The target is a HemK-related putative methylase from Nanosalinarum sp.

Target sequence: MVYRPREDSRLLKQAVTSLDLEDKKFLDMGTGTGYIAEAALEQGADVTAVDIDPEAVDRARDRLPSNADVIQSDLFTDVQNDFDVMAFNPPYLPESRGGSTATVSGRDGARVSQRFLGECTDHLEDDGVVVLVVSSRNGLATEGFETLCATDLWFERLKVVRVQDRF

Starting nanobody binder, numbered sequentially along the chain: QVQLQESGGGLVQPGGSLRLSCAASGRTFGATAMSWFRQAPGKEREFVAVAYWRLGLTFYADSVQGRFTVSRDDAKNTVYLQMNSLKPEDTAVYYCAITISGRRSDRLIYWGQGTQVTVSS

Backbone model:
């Protein structure tokens, strides 16, 4: 059983392409291969793609055109710009940090999301939005937030929610 | 600085309810989140819930989801933890914490003194 390698990314892409991104400053946090960043570029966004993994940064730089800004950073540590739209797909199954065996649970995935959510509002433009992949099993309460798209998996529901800065 | 005062703890029967309050005073400008943690005797402090100030999102630990609810009263600088369907394993000292954005990568965390919750059959 292959857990979430393509379904969460496809769902996030579906949500991103439903947005009006023309001339918007767009952040792809945890860009990996640049899959979401590429979709946002095709929608006319000004794209910054971020990953902590230098190999992911290299792959994204090779894939994306030169007008995309690809940055190695631990979340926002080395990010100085502000954005109209941020896309984030938190780790669904936590991975070992630096290659060591990790003590891992859904709670560890929630910790990465908590760090992102605690940092991101300092980098949002006025009326900025966060597009966030959530699982029915990760402890995030999303009542009252717009669901852009959703899909059912084996024993969970994935959805992409739109979250707006309330200030 | 910031001071936090929890209240609302006590003794309750299994299946009962309590509401904890955490009142913040001092300089809370830059607050990003308020959290609840708990520590049972002989155990490490564990996460219970967090409420994000600007985004309005909340996270809950698996063990309390569906039973506990975080809410806010911004006028009083107070966060509440409504605890329903309490179980003996919820017995702990409950702490609130506030996270304030300092410099770029720095965060300041201030802790309350804690309030005892005892669920006894």
């Amino acid at each position: 059983m292959v857990y979430r390698p393509r379904e969460d990314s496809r769902l996030l892409k579906q949500a991103v392409t439903s947005l009006d991104l023309e001339d918007k400053k767009f952040l792809d946090m945890g860009t990996g291969t640049g899959y979401i960043a590429e979709a946002a570029l095709e929608q006319g966004a000004d794209v910054t793609a971020v990953d902590i993994d230098p190999e992911a940064v290299d792959r994204a730089r090779d894939r994306l055109p030169s007008n995309a800004d690809v940055i190695q950073s631990d979340l926002f540590t080395d990010v100085q710009n502000d954005f109209d739209v941020m896309a984030f797909n938190p780790p669904y199954l936590p991975e070992s940090r630096g290659g060591s065996t990790a003590t891992v649970s859904g709670r560890d995935g929630a910790r990465v999301s908590q760090r992102f959510l605690g940092e991101c509002t300092d980098h949002l433009e006025d009326d900025g939005v966060v597009v966030l992949v959530v699982s029915s099993r990760n402890g995030l309460a999303t009542e009252g937030f717009e669901t852009l798209c959703a899909t059912d998996l084996w024993f969970e529901r994935l959805k992409v929610v739109r979250v707006q800065d309330r200030f | 600085q910031v001071q936090l005062q929890e209240s609302g703890g006590g003794l309750v029967q299994p299946g009962g309810s309590l509401r904890l309050s955490c009142a913040a005073s001092g300089r809370t400008f830059g607050a990003t989140a308020m959290s609840w943690f708990r520590q049972a005797p002989g155990k490490e402090r564990e996460f219970v819930a967090v409420a994000y100030w600007r985004l309005g999102l909340t996270f809950y630990a698996d063990s309390v989801q569906g039973r506990f609810t975080v809410s806010r009263d911004d006028a009083k600088n107070t966060v509440y933890l409504q605890m329903n369907s309490l179980k003996p394993e919820d017995t702990a000292v409950y702490y609130c914490a506030i996270t304030i954005s300092g410099r770029r990568s720095d965060r300041l965390i201030y802790w309350g003194q804690g309030t005892q919750v005892t669920v006894s059959s």

All structures and changes in binding described here are computed estimates, not measurements.

## Variant 1

Tyr52His/Phe59Lys is expected to weaken binding relative to the starting design, which remains the incumbent. Both original CDR2 rings lie against the target helix at Gln114 and Leu117, and binder Tyr52 hydrogen-bonds to the Gln114 backbone. The variant has no reliable pose, but its more polar side chains plausibly suit this partly hydrophobic surface less well.

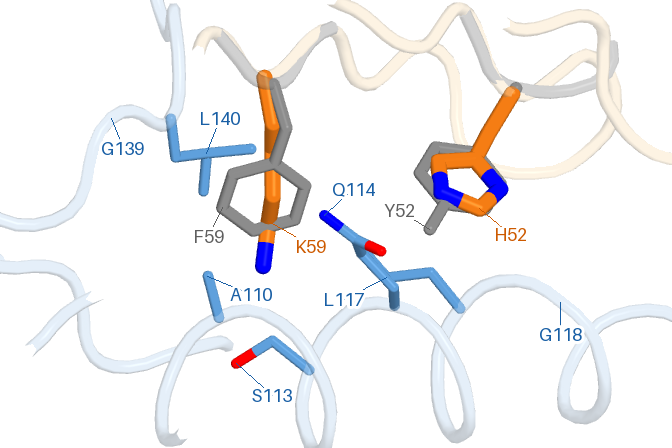
Tyr52His/Phe59Lys overlaid on the incumbent's pose near target Gln114 and Leu117, with old side chains gray, new ones orange and target residues blue. In every panel, a dashed line is a polar contact in that particular model; the description keeps to bonds found in a majority of the models.

## Variant 2

Thr32Leu/Thr58Asn yields a binder predicted to grip the target less firmly than the incumbent. Binder Thr32 only grazes target Gly118, and binder Thr58 pairs with target Ala141 through a backbone hydrogen bond. These contacts do not explain the loss, and the variant's placement is uncertain.

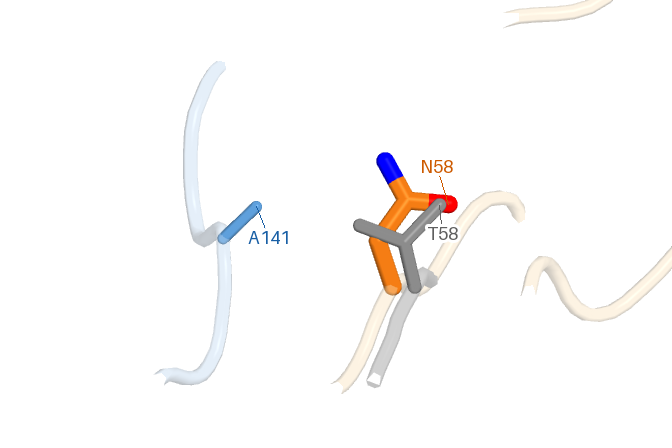
Thr58Asn beside target Ala141.

## Variant 3

Tyr52Ser/Arg107Asn seems to hurt modelled binding. Serine removes the ring resting on the target helix, while asparagine removes a CDR3 charge that pairs with target Glu119 but also lies near the like-charged Arg115. Without a dependable pose, either substitution could be responsible.

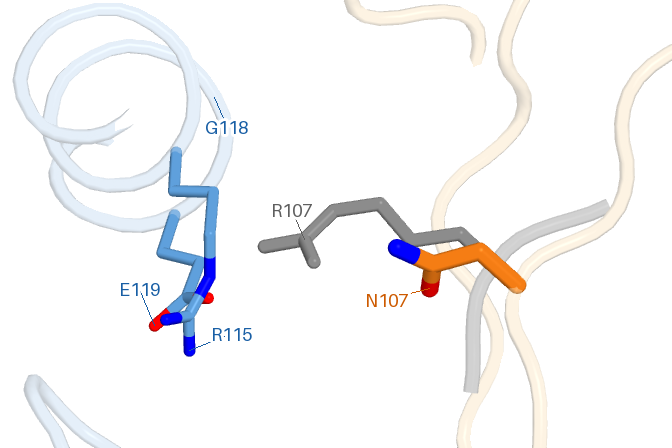
Arg107Asn overlaid on the incumbent's pose near target Arg115 and Glu119.

## Variant 4

With Gly56Asn/Phe59Tyr, predicted binding worsens. Binder Gly56 lightly touches target Phe145 and Arg166, and binder Phe59 spans the target helix and the loop at Gly139 and Leu140. The variant cannot be placed reliably; added bulk or polarity at either site may interfere.

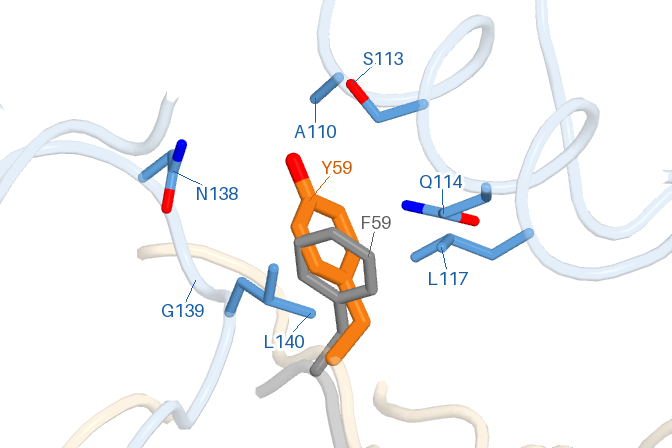
Phe59Tyr among target Gln114, Leu117, Gly139 and Leu140.

## Variant 5

In silico, Val50Ile/Tyr52Glu should lower affinity. Both original residues contact target Gln114. Isoleucine adds bulk there, and glutamate puts a charge where a ring covered target Leu117 and Gly118. Burying that charge would probably be costly, although the new contacts are unresolved.

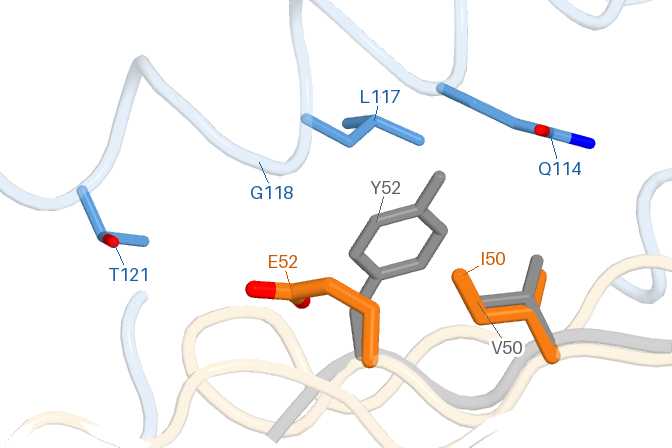
Val50Ile/Tyr52Glu overlaid on the incumbent's pose near target Gln114, Leu117 and Gly118.

## Variant 6

Arg54Tyr/Thr58Met is expected to weaken binding. In CDR2, Arg54 forms a salt bridge with target Asp165, rests against Thr121 and Phe167, and hydrogen-bonds to the Thr121 and Arg166 backbones. No trustworthy pose emerges. Tyrosine cannot supply the salt bridge, a likely cost that is not separable from methionine's effect.

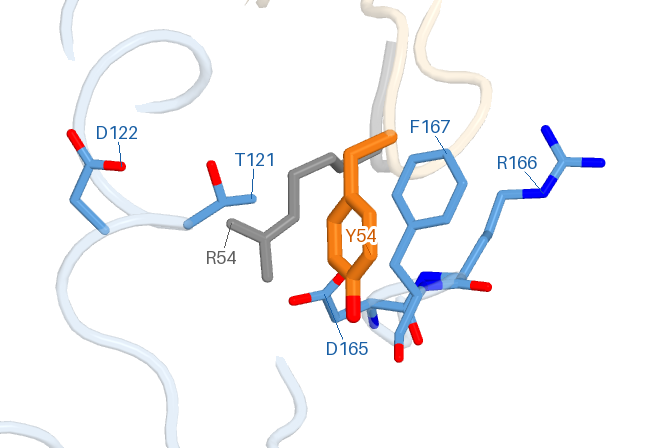
Arg54Tyr overlaid on the incumbent's pose near target Thr121, Asp165 and Phe167.

## Variant 7

Leu55Ile/Phe59Pro gives a looser predicted grip than the incumbent's. Binder Leu55 fits against target Leu117, Thr121 and Val163, where a differently branched side chain may sit poorly. Proline removes the broad aromatic contact at binder position 59 and could distort the backbone, but the resulting geometry is uncertain.

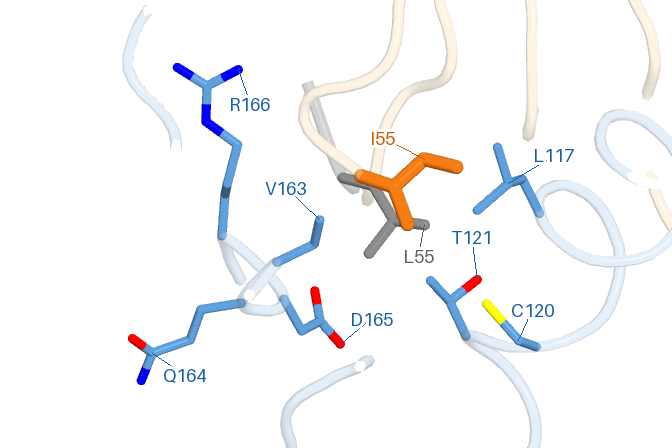
Leu55Ile overlaid on the incumbent's pose near target Leu117, Thr121 and Val163.

## Variant 8

Gly56Arg/Thr58Trp/Phe59Thr appears to hurt computed binding. Two large side chains enter CDR2, while the ring bridging target Leu117 and Leu140 disappears. Crowding and lost hydrophobic contact are both plausible, though no reliable pose confirms either.

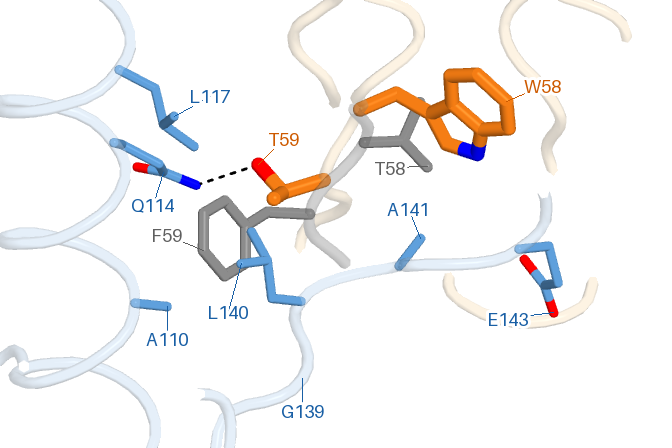
Thr58Trp/Phe59Thr near target Gln114, Leu140 and Ala141.

## Variant 9

With Tyr52Phe/Thr58Ile, predicted binding improves, and this variant becomes the incumbent. Binder Phe52 still covers target Gln114, Leu117 and Gly118 but lacks tyrosine's hydrogen bond. Binder Ile58 keeps the backbone bond to target Ala141, and binder Phe59 loses contact with target Ala110. The contacts do not explain the gain, but they suggest that the ring at position 52 matters more than its hydroxyl.

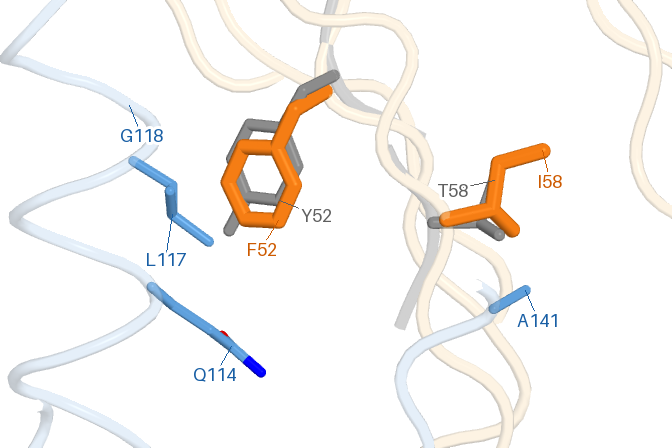
Tyr52Phe/Thr58Ile with target Gln114, Leu117, Gly118 and Ala141.

## Variant 10

In silico, Arg54Gln/Gly56Asp/Phe59Arg should lower affinity sharply. The substitutions remove the salt bridge to target Asp165, add an acid nearby, and replace the ring against target Leu117 and Leu140 with a charged side chain. Each could contribute, and the binder has no well-defined placement.

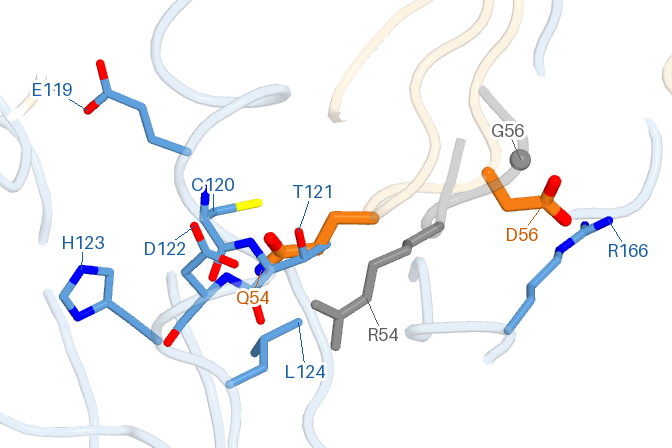
Arg54Gln/Gly56Asp overlaid on the incumbent's pose near target Thr121 and Arg166.

## Variant 11

Gly102Val/Asp106Glu is expected to improve binding, and both CDR3 substitutions are carried forward. Binder Gly102 only brushes target Asp122, and neither new residue makes a lasting target contact. The pose shifts, however: binder Arg104 gains a salt bridge with target Asp82 and contact with His123, binder Phe59 regains target Ala110, and binder Arg107 loses its salt bridge to target Glu119. The benefit is therefore probably indirect.

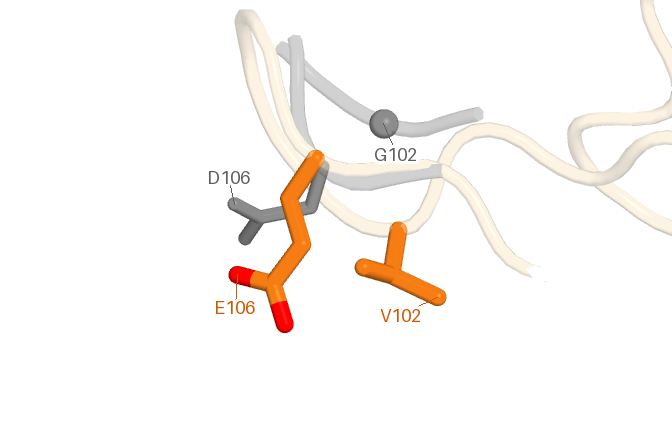
Gly102Val/Asp106Glu with the old binder overlaid on the new pose and no target residue close enough to draw.

## Variant 12

Arg54Asn/Gly56Gln/Leu57Pro yields a binder predicted to hold far less firmly than the incumbent. Binder Leu57 occupies a hydrophobic patch formed by target Leu117, Leu140, Phe145 and Val163. Proline would probably fill it poorly and strain CDR2, while asparagine forfeits the salt bridge to target Asp165. The new contacts cannot be assigned.

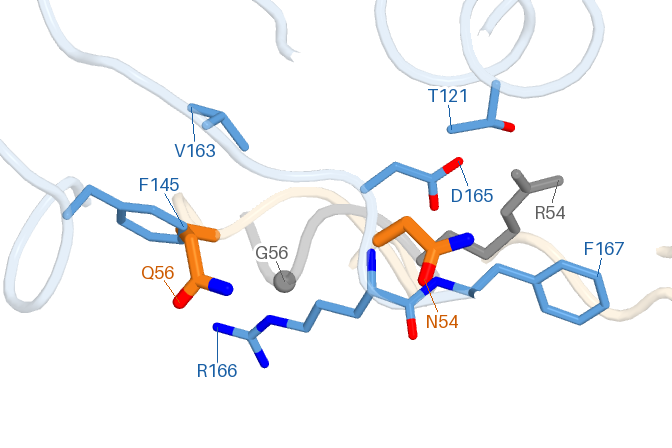
Arg54Asn/Gly56Gln overlaid on the incumbent's pose near target Phe145, Asp165 and Arg166.

## Variant 13

Thr32Val/Phe59Tyr seems to help modelled binding and gives the new incumbent. In CDR1, Val32 settles against target Gly118, which threonine only grazed. Binder Tyr59 keeps the ring's contacts with target Ala110, Gln114, Gly139 and Leu140 and adds Ser113, while binder Arg107 loses its packing against target Glu119. Phe59Tyr also occurs in variant 4, which points to Gly56Asn as the liability there, although the backgrounds differ.

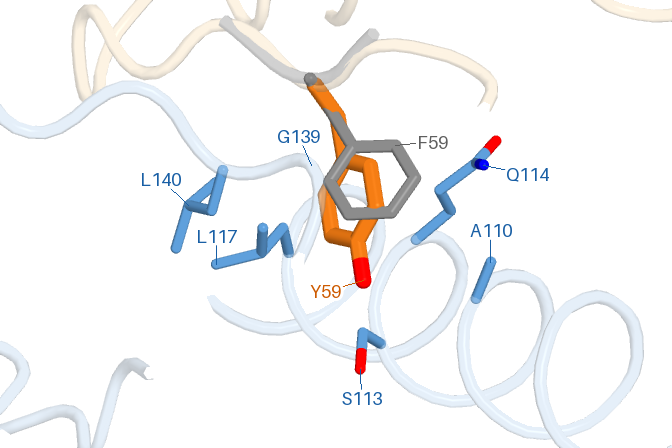
Phe59Tyr among target Ala110, Ser113, Gln114 and Leu140.

## Variant 14

With Ala33Ser/Phe52Tyr/Trp53Leu, predicted binding improves, and all three substitutions are kept. The restored Tyr52 exchanges packing against target Gln114 for a hydrogen bond to its backbone, while still covering Leu117 and Gly118. Binder positions 33 and 53 make no persistent target contact before or after. Binder Arg54 loses its hydrogen bond to target Thr121, and binder Arg72 nears the like-charged target Arg166. The regained bond may help, but its effect is not isolated.

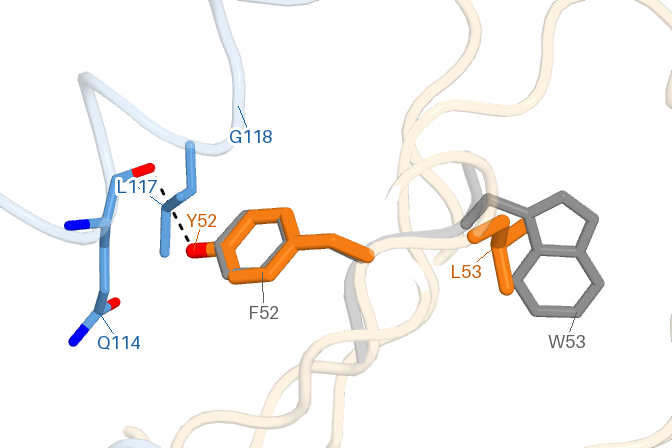
Phe52Tyr/Trp53Leu with target Gln114, Leu117 and Gly118.

## Variant 15

In silico, Leu55Phe/Gly56Tyr/Tyr59Thr should lower affinity greatly. Binder Phe55 adds contacts with target Cys120 and Leu124, and binder Tyr56 lies along target Gln164 to Arg166. Binder Thr59 hydrogen-bonds to target Gln114 but gives up Ala110 and Gly139. Binder Leu57 also leaves target Leu140, and binder Ile58 loses its backbone bond to target Ala141. The new contacts apparently fail to compensate for the loosened hold on this target loop.

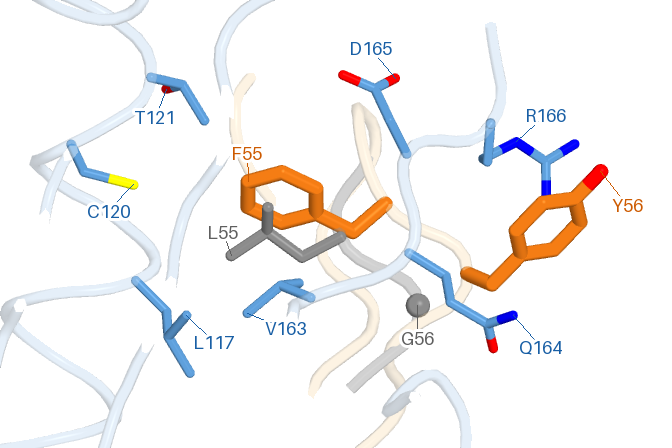
Leu55Phe/Gly56Tyr near target Cys120, Thr121, Gln164 and Arg166.

## Variant 16

Leu57Thr/Arg104Lys is expected to weaken binding severely. Threonine is smaller and more polar than the leucine filling the target's hydrophobic patch. Lysine keeps the charge that pairs with target Asp82 but may not reproduce arginine's hydrogen bonds to target His123 and the Gln80 backbone. No reliable pose results, and either loss could dominate.

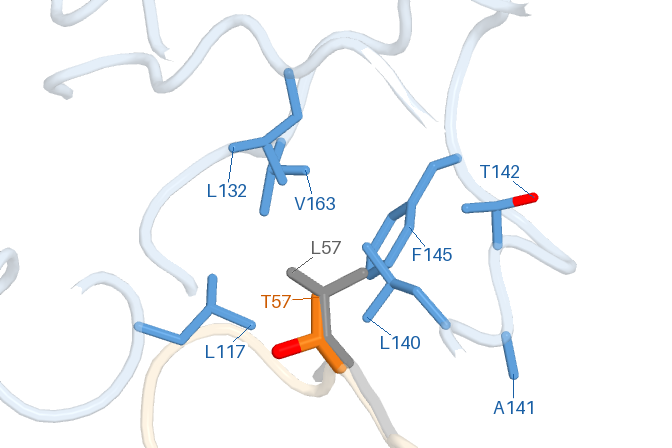
Leu57Thr among target Leu117, Leu140, Phe145 and Val163.

## Final design and target preferences

Variant 14 is the best design overall, with predicted binding far better than the starting design's. Its net substitutions are Thr32Val/Ala33Ser/Trp53Leu/Thr58Ile/Phe59Tyr/Gly102Val/Asp106Glu.

Final sequence: QVQLQESGGGLVQPGGSLRLSCAASGRTFGAVSMSWFRQAPGKEREFVAVAYLRLGLIYYADSVQGRFTVSRDDAKNTVYLQMNSLKPEDTAVYYCAITISVRRSERLIYWGQGTQVTVSS

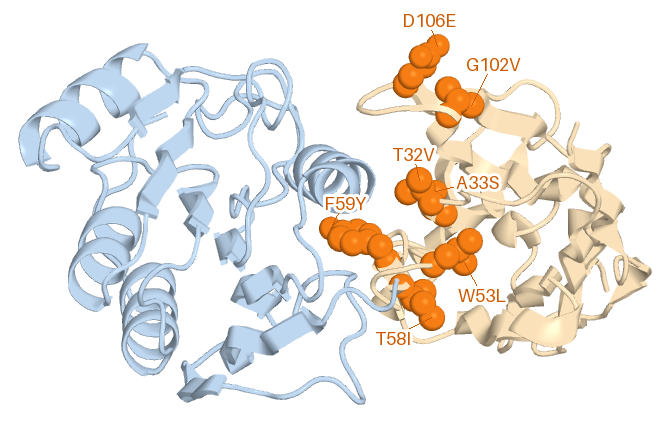
The final complex, with the target pale blue, the binder pale orange and side chains that differ from the start as orange spheres.

The predictions favor an interface carried mainly by CDR2, although every variant combines substitutions, so individual preferences are inferred. Binder positions 52 and 59 suit tyrosine or phenylalanine against the target helix around Gln114, with Val32 beside target Gly118. Leucines at 55 and 57 cover the hydrophobic surface around target Val163, and the backbones of binder residues 58 and 60 pair with target Ala141 and Gly139. Binder arginines at 54, 104 and 107 meet target Asp165, Asp82 and Asp122, respectively.

The predictions disfavor small or charged replacements for the two rings, and every variant that replaces binder Arg54, Leu55, Gly56 or Leu57 fares worse. They also argue against adding CDR2 bulk at the expense of contact with the target loop from Gly139 to Ala141.